A surface that sets acidic side chains beside exposed hydrophobic ones poses a double problem: a binder must cover the nonpolar patches without stripping water from charges it cannot compensate. Such is this largely helix-and-loop site on an antibiotic biosynthesis monooxygenase from Sphingomonadaceae. Our binder is a 126-residue nanobody. All structures and binding effects here are predicted by computer, not measured in a laboratory.

Target sequence: MKIVIARAQVISDMREVFVGAAGACVAATRREPGCLAYDMYESLTEPGVFVAVEQWESEVAIDAHFLLPHTAAFLETAARCVTTPPLIEEYEASERRVR

Starting nanobody: EVQLLESGGGLVQAGDSLRLSCAASGRTPRLLATGWFRQAPGKEREFVAAISRIDGRTYYADSVKGRFTISRDNAKNTVYLQMNSLKPEDTAIYYCAAARWWFGGRTLPESDYDYWGQGTQVTVSS

The two are predicted to dock like this:
């Protein structure tokens, strides 16, 4: 199982545009085969800082995600909204436990 | 991983044309931009051209606009640089580079390119 954490700084004037595109991407991505969880959050203490938290069955599922039209549409919009390339961290998780 | 392999360099006369190819292999779906850079002897490496995989937009250095054309064949994961009306000033090692991000409306700085090819020599004699 893969965990992805992606962090980006959004230009203040572009916040509404980014949030709209992000919401559409979240809805579509949650329907993908191999997507276990997908959502985006804004930092409580750093306005304009957004974090995507994603769970995927495999690296193959992530690669397939990058080829889909809804992902391309989001990335096209996000490229106009962020100040720098997003910081993306990927982790391999061996076990998930719910407490 | 990603590997980039340039080909198509060589020795030509001023006014001739060459086409460079950059074939990408490995985990290429996350590559969002491919570009060409060049380095002449004793000079800093400089941007030449780039293309976005997302929307197909192209970007060119002023020194090559109208003479060079970048294009992409998605089926082959290959980016081409068609170089027409070559000048002795175009003599350089040409590097293919790929990035996991891009900005609409402008190019990425060289430091944002994550993967680099080995380079191919282009020599233009007068």
């Amino acid at each position: 199982m893969k965990i992805v954490i992606a962090r980006a700084q959004v230009i203040s004037d572009m916040r509404e545009v980014f949030v709209g595109a992000a919401g559409a991407c979240v809805a579509a991505t949650r329907r993908e085969p191999g997507c276990l969880a997908y959502d985006m959050y804004e930092s409580l203490t750093e306005p304009g800082v957004f974090v995507a938290v994603e769970q995927w069955e495999s690296e193959v599922a992530i690669d397939a995600h990058f080829l889909l039209p809804h992902t391309a549409a989001f990335l096209e919009t996000a490229a106009r909204c962020v100040t720098t390339p997003p910081l993306i961290e990927e982790y391999e998780a061996s076990e998930r436990r719910v407490r | 991983e990603v590997q980039l392999l340039e080909s198509g360099g060589g020795l030509v006369q001023a006014g001739d044309s060459l086409r460079l190819s950059c074939a990408a292999s490995g985990r290429t779906p996350r590559l969002l931009a491919t570009g060409w850079f060049r380095q002449a002897p004793g000079k800093e490496r400089e941007f030449v051209a780039a293309i976005s995989r997302i929307d197909g937009r192209t970007y060119y250095a002023d020194s090559v606009k109208g003479r060079f054309t970048i294009s992409r064949d998605n089926a082959k994961n290959t980016v081409y640089l068609q170089m027409n009306s070559l000048k002795p000033e175009d003599t350089a090692i040409y590097y293919c580079a790929a990035a996991r991000w891009w900005f609409g409306g402008r190019t990425l700085p060289e430091s944002d390119y994550d993967y680099w090819g080995q380079g191919t020599q282009v020599t233009v004699s007068s």

Numbering runs sequentially along each chain and follows no antibody scheme. Every edit is made in the nanobody, within its binding loops CDR1, CDR2 and CDR3. Each mutant is built from and compared with the best design so far, called the reference.

We begin with Pro29 to Ala in CDR1, where proline rests against the target's Asp63 and Leu67. In summary, the edit is a predicted improvement, and this mutant becomes the reference. Alanine touches the same residues, so the gain may come from a smaller side chain or a less constrained backbone.

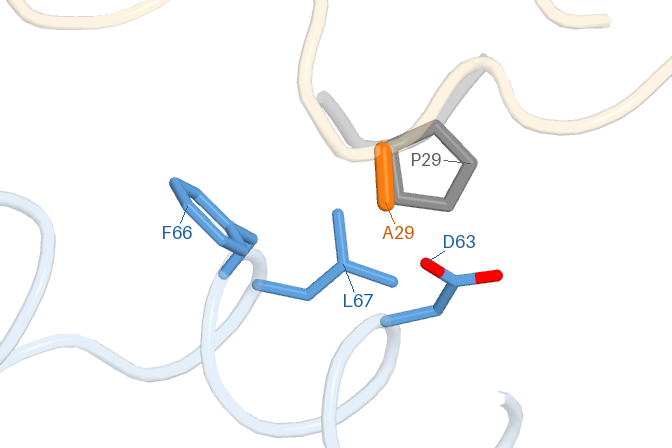
Pro29 to Ala beside target Asp63, Phe66 and Leu67, with the old side chain gray, the new one orange and target residues blue. Only one of the repeated predictions is pictured each time, with dashes for its possible hydrogen bonds; only those that persist from model to model count as bonds in the text.

Arg27 to Leu replaces a CDR1 arginine that lies against target Glu59 and forms salt bridges with Glu59, Asp63 and Glu90. On this prediction, the edit would make binding weaker, so Arg27 stays. Leucine still touches Glu59 but cannot pair with carboxylates, which probably explains the loss.

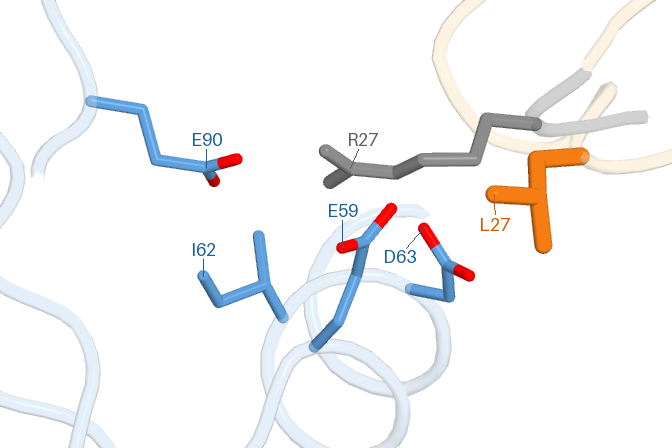
Arg27 to Leu among target Glu59, Ile62, Asp63 and Glu90.

Arg27 to Met exchanges the same salt-bridging arginine for a flexible, neutral chain. Evaluating it suggests poorer binding to the target. Methionine keeps only the contact with target Glu59, so length and flexibility appear to be no substitute for charge.

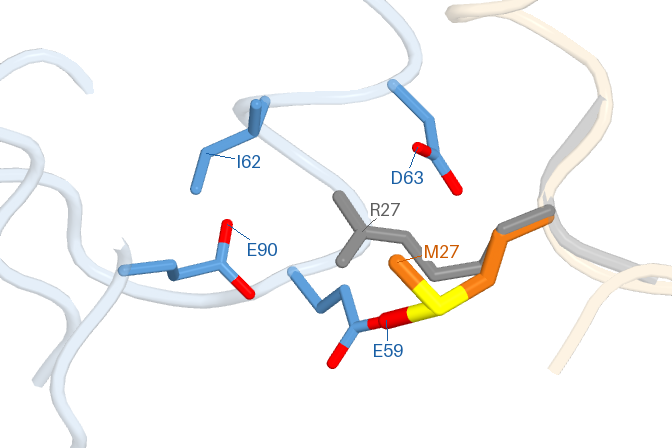
Arg27 to Met among target Glu59, Ile62, Asp63 and Glu90.

Arg53 to Tyr alters a CDR2 residue that hydrogen-bonds to the backbone of target Phe66. The resulting mutant is predicted to bind more loosely than the reference. Tyrosine finds no lasting contact, and the binder also loses the Arg27 bridge to target Glu90 and the Ile54 contact with target Ala72. Binder Asp55 no longer sits near the like-charged target Glu76, but that relief seems insufficient.

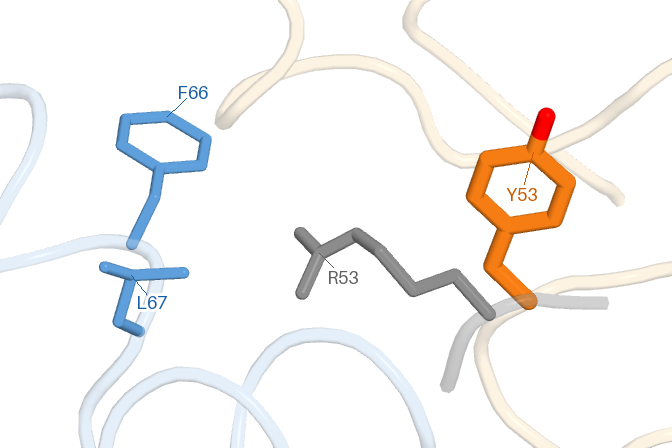
Arg53 to Tyr near target Phe66 and Leu67.

Arg27 to Gly removes the side chain that bridges to target Glu59, Asp63 and Glu90. The computed verdict is a setback. Glycine makes no stable contact, and binder Ile54 leaves target Ala72. Binder Arg30 picks up a salt bridge with Glu59, apparently too little to replace those lost.

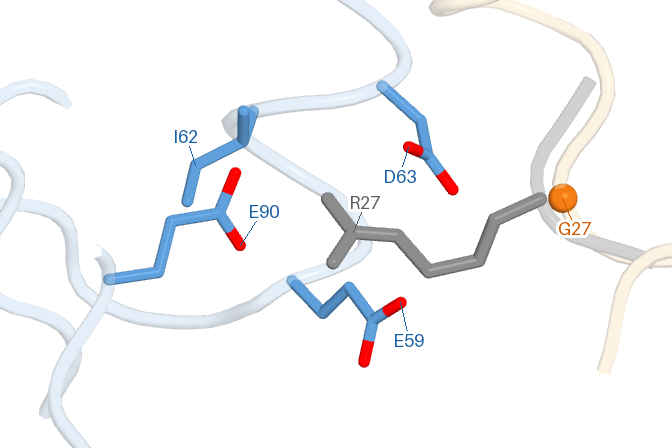
Arg27 to Gly with target Glu59, Ile62, Asp63 and Glu90.

Ala29 to Leu enlarges the residue lying against target Asp63 and Leu67. By this prediction, binding would be far weaker. The mutant cannot be placed reliably on the target, so its contacts are unknown, though crowding is a plausible cause.

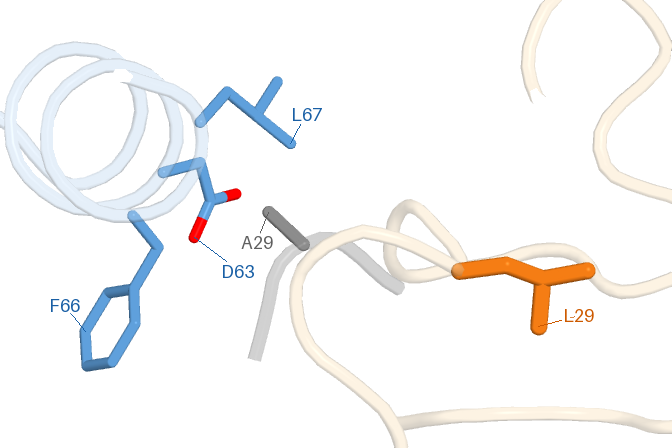
Ala29 to Leu, laid onto the earlier design's pose, with target Asp63, Phe66 and Leu67.

Arg30 to Ile changes a CDR1 residue that, in the reference, touches target Phe66 and forms a salt bridge with Glu90. The calculation suggests better binding, and Ile30 joins Ala29 in the reference. Isoleucine gives up the bridge and keeps the contact with Phe66. A compact hydrocarbon may suit that aromatic ring better, and the bridge may be dispensable because binder Arg27 also pairs with Glu90.

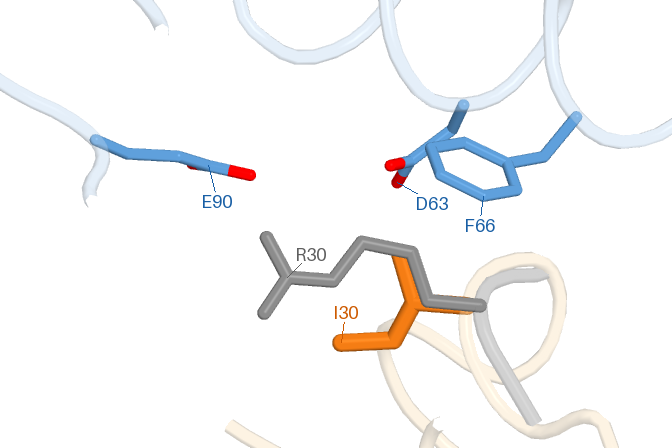
Arg30 to Ile beside target Asp63, Phe66 and Glu90.

Phe103 to Tyr adds a hydroxyl to a CDR3 ring that lies along target loop residues Thr83, Thr84 and Pro85. This mutant is modelled as a looser binder than the reference. Tyrosine retains Thr84 and Pro85 but loses Thr83, perhaps because the ring shifts to accommodate its polar tip.

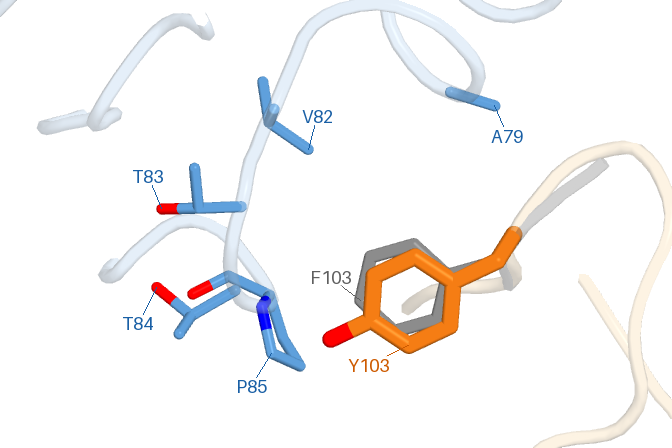
Phe103 to Tyr with target Ala79, Val82, Thr83, Thr84 and Pro85.

Trp101 to Ile replaces a CDR3 indole that spreads across target Leu75, Ala78, Ala79, Val82, Pro85 and Pro86. In short, the prediction is a large setback. Isoleucine reaches only Pro85, while binder Phe103 gains target Val82 and binder Ile54 loses target Ala72. Being hydrophobic is probably not enough here, since covering this patch seems to take a broad ring.

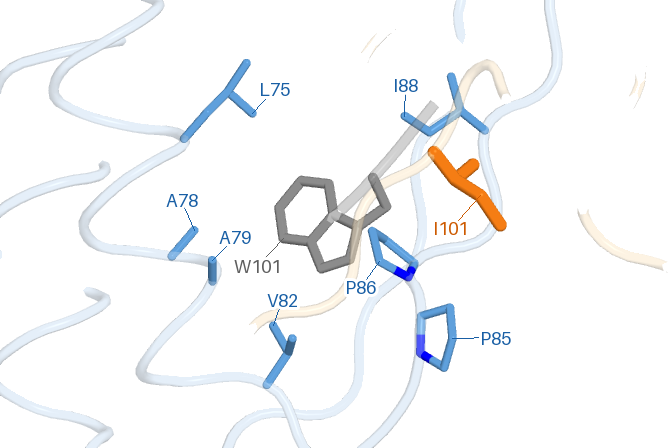
Trp101 to Ile with target Leu75, Ala78, Ala79, Val82, Pro85, Pro86 and Ile88.

Phe103 to Pro puts a small, rigid residue in place of the ring on target Thr83, Thr84 and Pro85. The edit is expected to weaken binding. Proline merely grazes target Ala79 and Arg80, and binder Trp101 loses target Leu75. As with tyrosine, reduced coverage of the target loop is the likely cost.

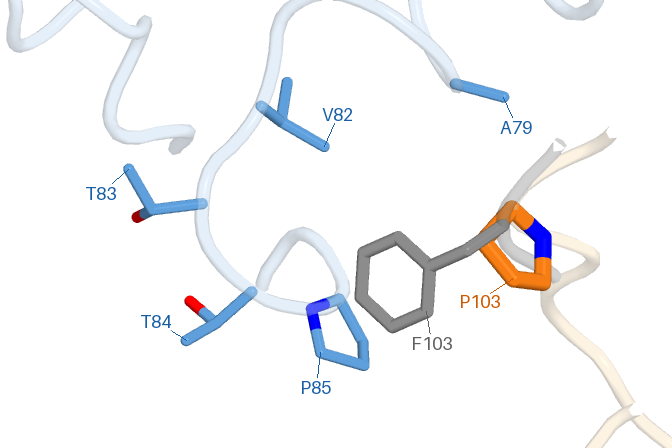
Phe103 to Pro with target Ala79, Val82, Thr83, Thr84 and Pro85.

Ile54 to Tyr changes a CDR2 residue seated against Ala72, Leu75 and Glu76 on a target helix. Evaluation points to much poorer binding. Tyrosine keeps Ala72 and Leu75, loses Glu76 and hydrogen-bonds to the backbone of target Phe66, while binder Arg106 gains a hydrogen bond to the backbone of target Thr83. These contacts do not explain so large a drop, and they show that added hydrogen bonds need not make a better design.

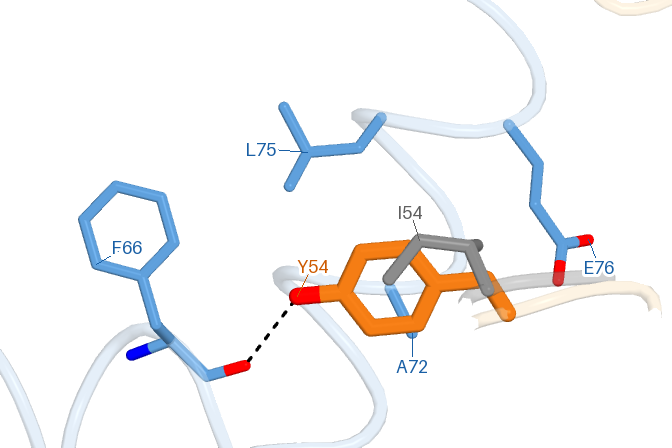
Ile54 to Tyr beside target Phe66, Ala72, Leu75 and Glu76.

Arg27 to Leu now returns with Ile30 present, where the arginine lies against target Glu59 and Asp63 and bridges to both and to Glu90. The resulting mutant is predicted to bind far more loosely than the reference. No dependable binding geometry emerges. The penalty may be larger than before because binder Arg30 is no longer there to offer the acidic cluster another positive charge.

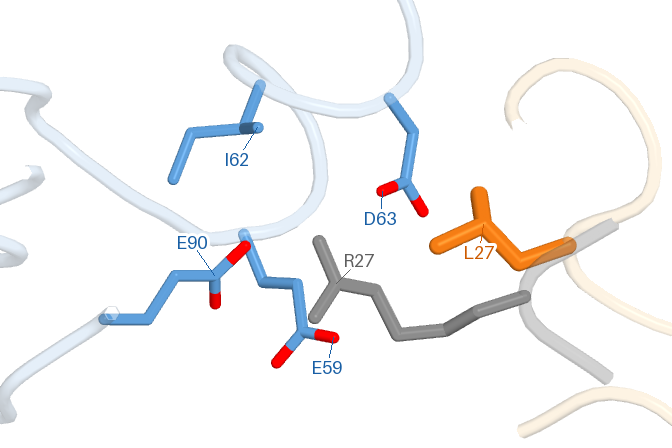
Arg27 to Leu in the Ile30 background, with target Glu59, Ile62, Asp63 and Glu90.

Arg53 to Ser puts a short polar group where arginine bonds to the backbone of target Phe66. The predicted result is a setback. Serine has no persistent partner, presumably for lack of reach. Elsewhere, binder Phe103 gains target Val82 and binder Ile54 loses target Ala72.

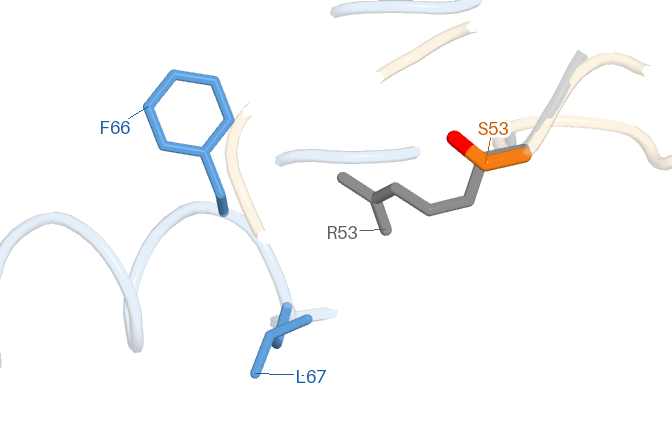
Arg53 to Ser near target Phe66 and Leu67.

Arg53 to Val swaps that same partner of the target's Phe66 backbone for a branched hydrocarbon. On this prediction, binding would be much weaker. Like tyrosine and serine, valine fails to hold on to the target. The missing hydrogen bond is a likely shared cause, though the contacts do not say why valine costs so much.

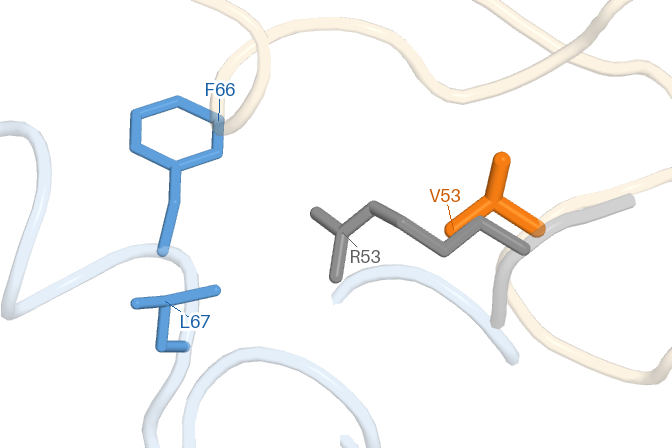
Arg53 to Val near target Phe66 and Leu67.

Ala29 to Leu is also repeated alongside Ile30, with alanine still touching target Asp63 and Leu67. The calculation suggests far poorer binding. This time leucine can be placed and touches both residues, while binder Phe103 gains target Val82 and binder Arg106 bonds to the backbone of target Thr83. The contacts leave the loss unexplained, but a cramped position would fit alanine's advantage over both proline and leucine.

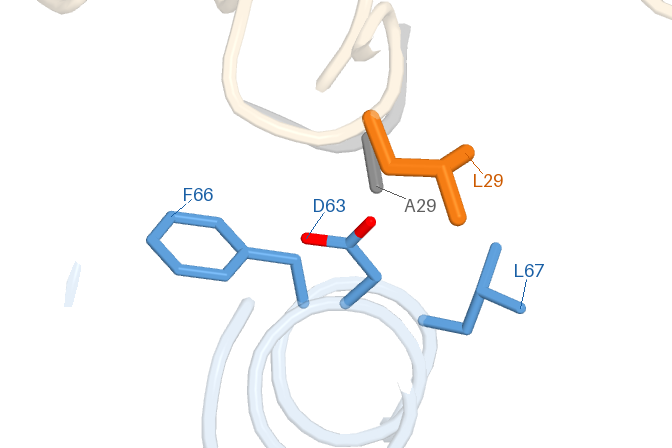
Ala29 to Leu in the Ile30 background, with target Asp63, Phe66 and Leu67.

Gly104 to Pro changes a CDR3 residue that only brushes target Ala79. This mutant is predicted to bind more tightly than the reference, and it takes its place. Proline settles against Ala79, binder Phe103 gains target Val82, and binder Arg106 bonds to the backbone of target Thr83, although binder Ile54 loses target Leu75. The Phe103 and Arg106 gains also occur in mutants that fare badly, so proline's own contact and a stiffer loop are likelier explanations.

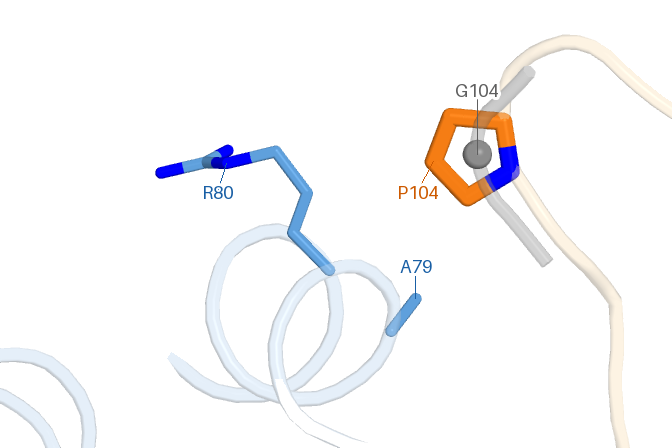
Gly104 to Pro beside target Ala79 and Arg80.

The best design overall carries Pro29 to Ala, Arg30 to Ile and Gly104 to Pro. It is predicted to bind far better than the starting nanobody, and its interface is modelled with confidence.

Final nanobody: EVQLLESGGGLVQAGDSLRLSCAASGRTAILLATGWFRQAPGKEREFVAAISRIDGRTYYADSVKGRFTISRDNAKNTVYLQMNSLKPEDTAIYYCAAARWWFPGRTLPESDYDYWGQGTQVTVSS

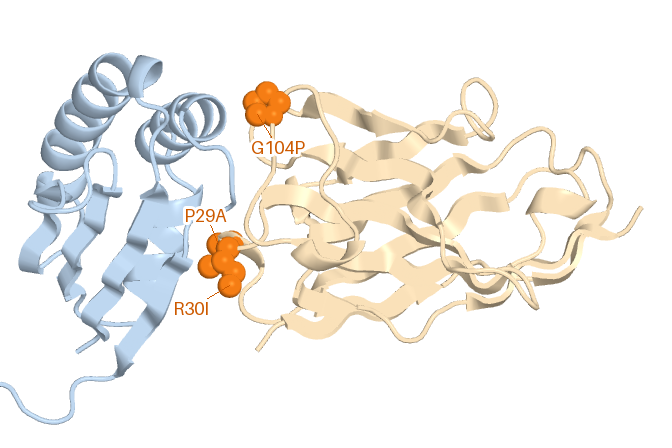
The whole final complex, with the target pale blue, the binder pale orange and side chains that differ from the start as orange spheres.

For this target, the predictions favor a binder with well-placed arginines and closely fitted nonpolar groups. Binder Arg27 supplies positive charge to target Glu59, Asp63 and Glu90, and binder Arg53 reaches the backbone of target Phe66. Position 29 does best with a small alanine, position 30 with isoleucine against target Phe66, and position 54 with isoleucine by target Ala72. In CDR3, they favor the broad Trp101 over the target's hydrophobic patch, Phe103 along target Val82 to Pro85, and the rigid Pro104 on target Ala79. Binder Leu32, Trp102, Arg106 and Asp112 also touch the target, but no edit tests them. The predictions argue against neutralizing position 27, replacing Arg53, adding bulk at 29 or 54, shrinking the aromatic side chains at 101 and 103, or adding a hydroxyl to Phe103.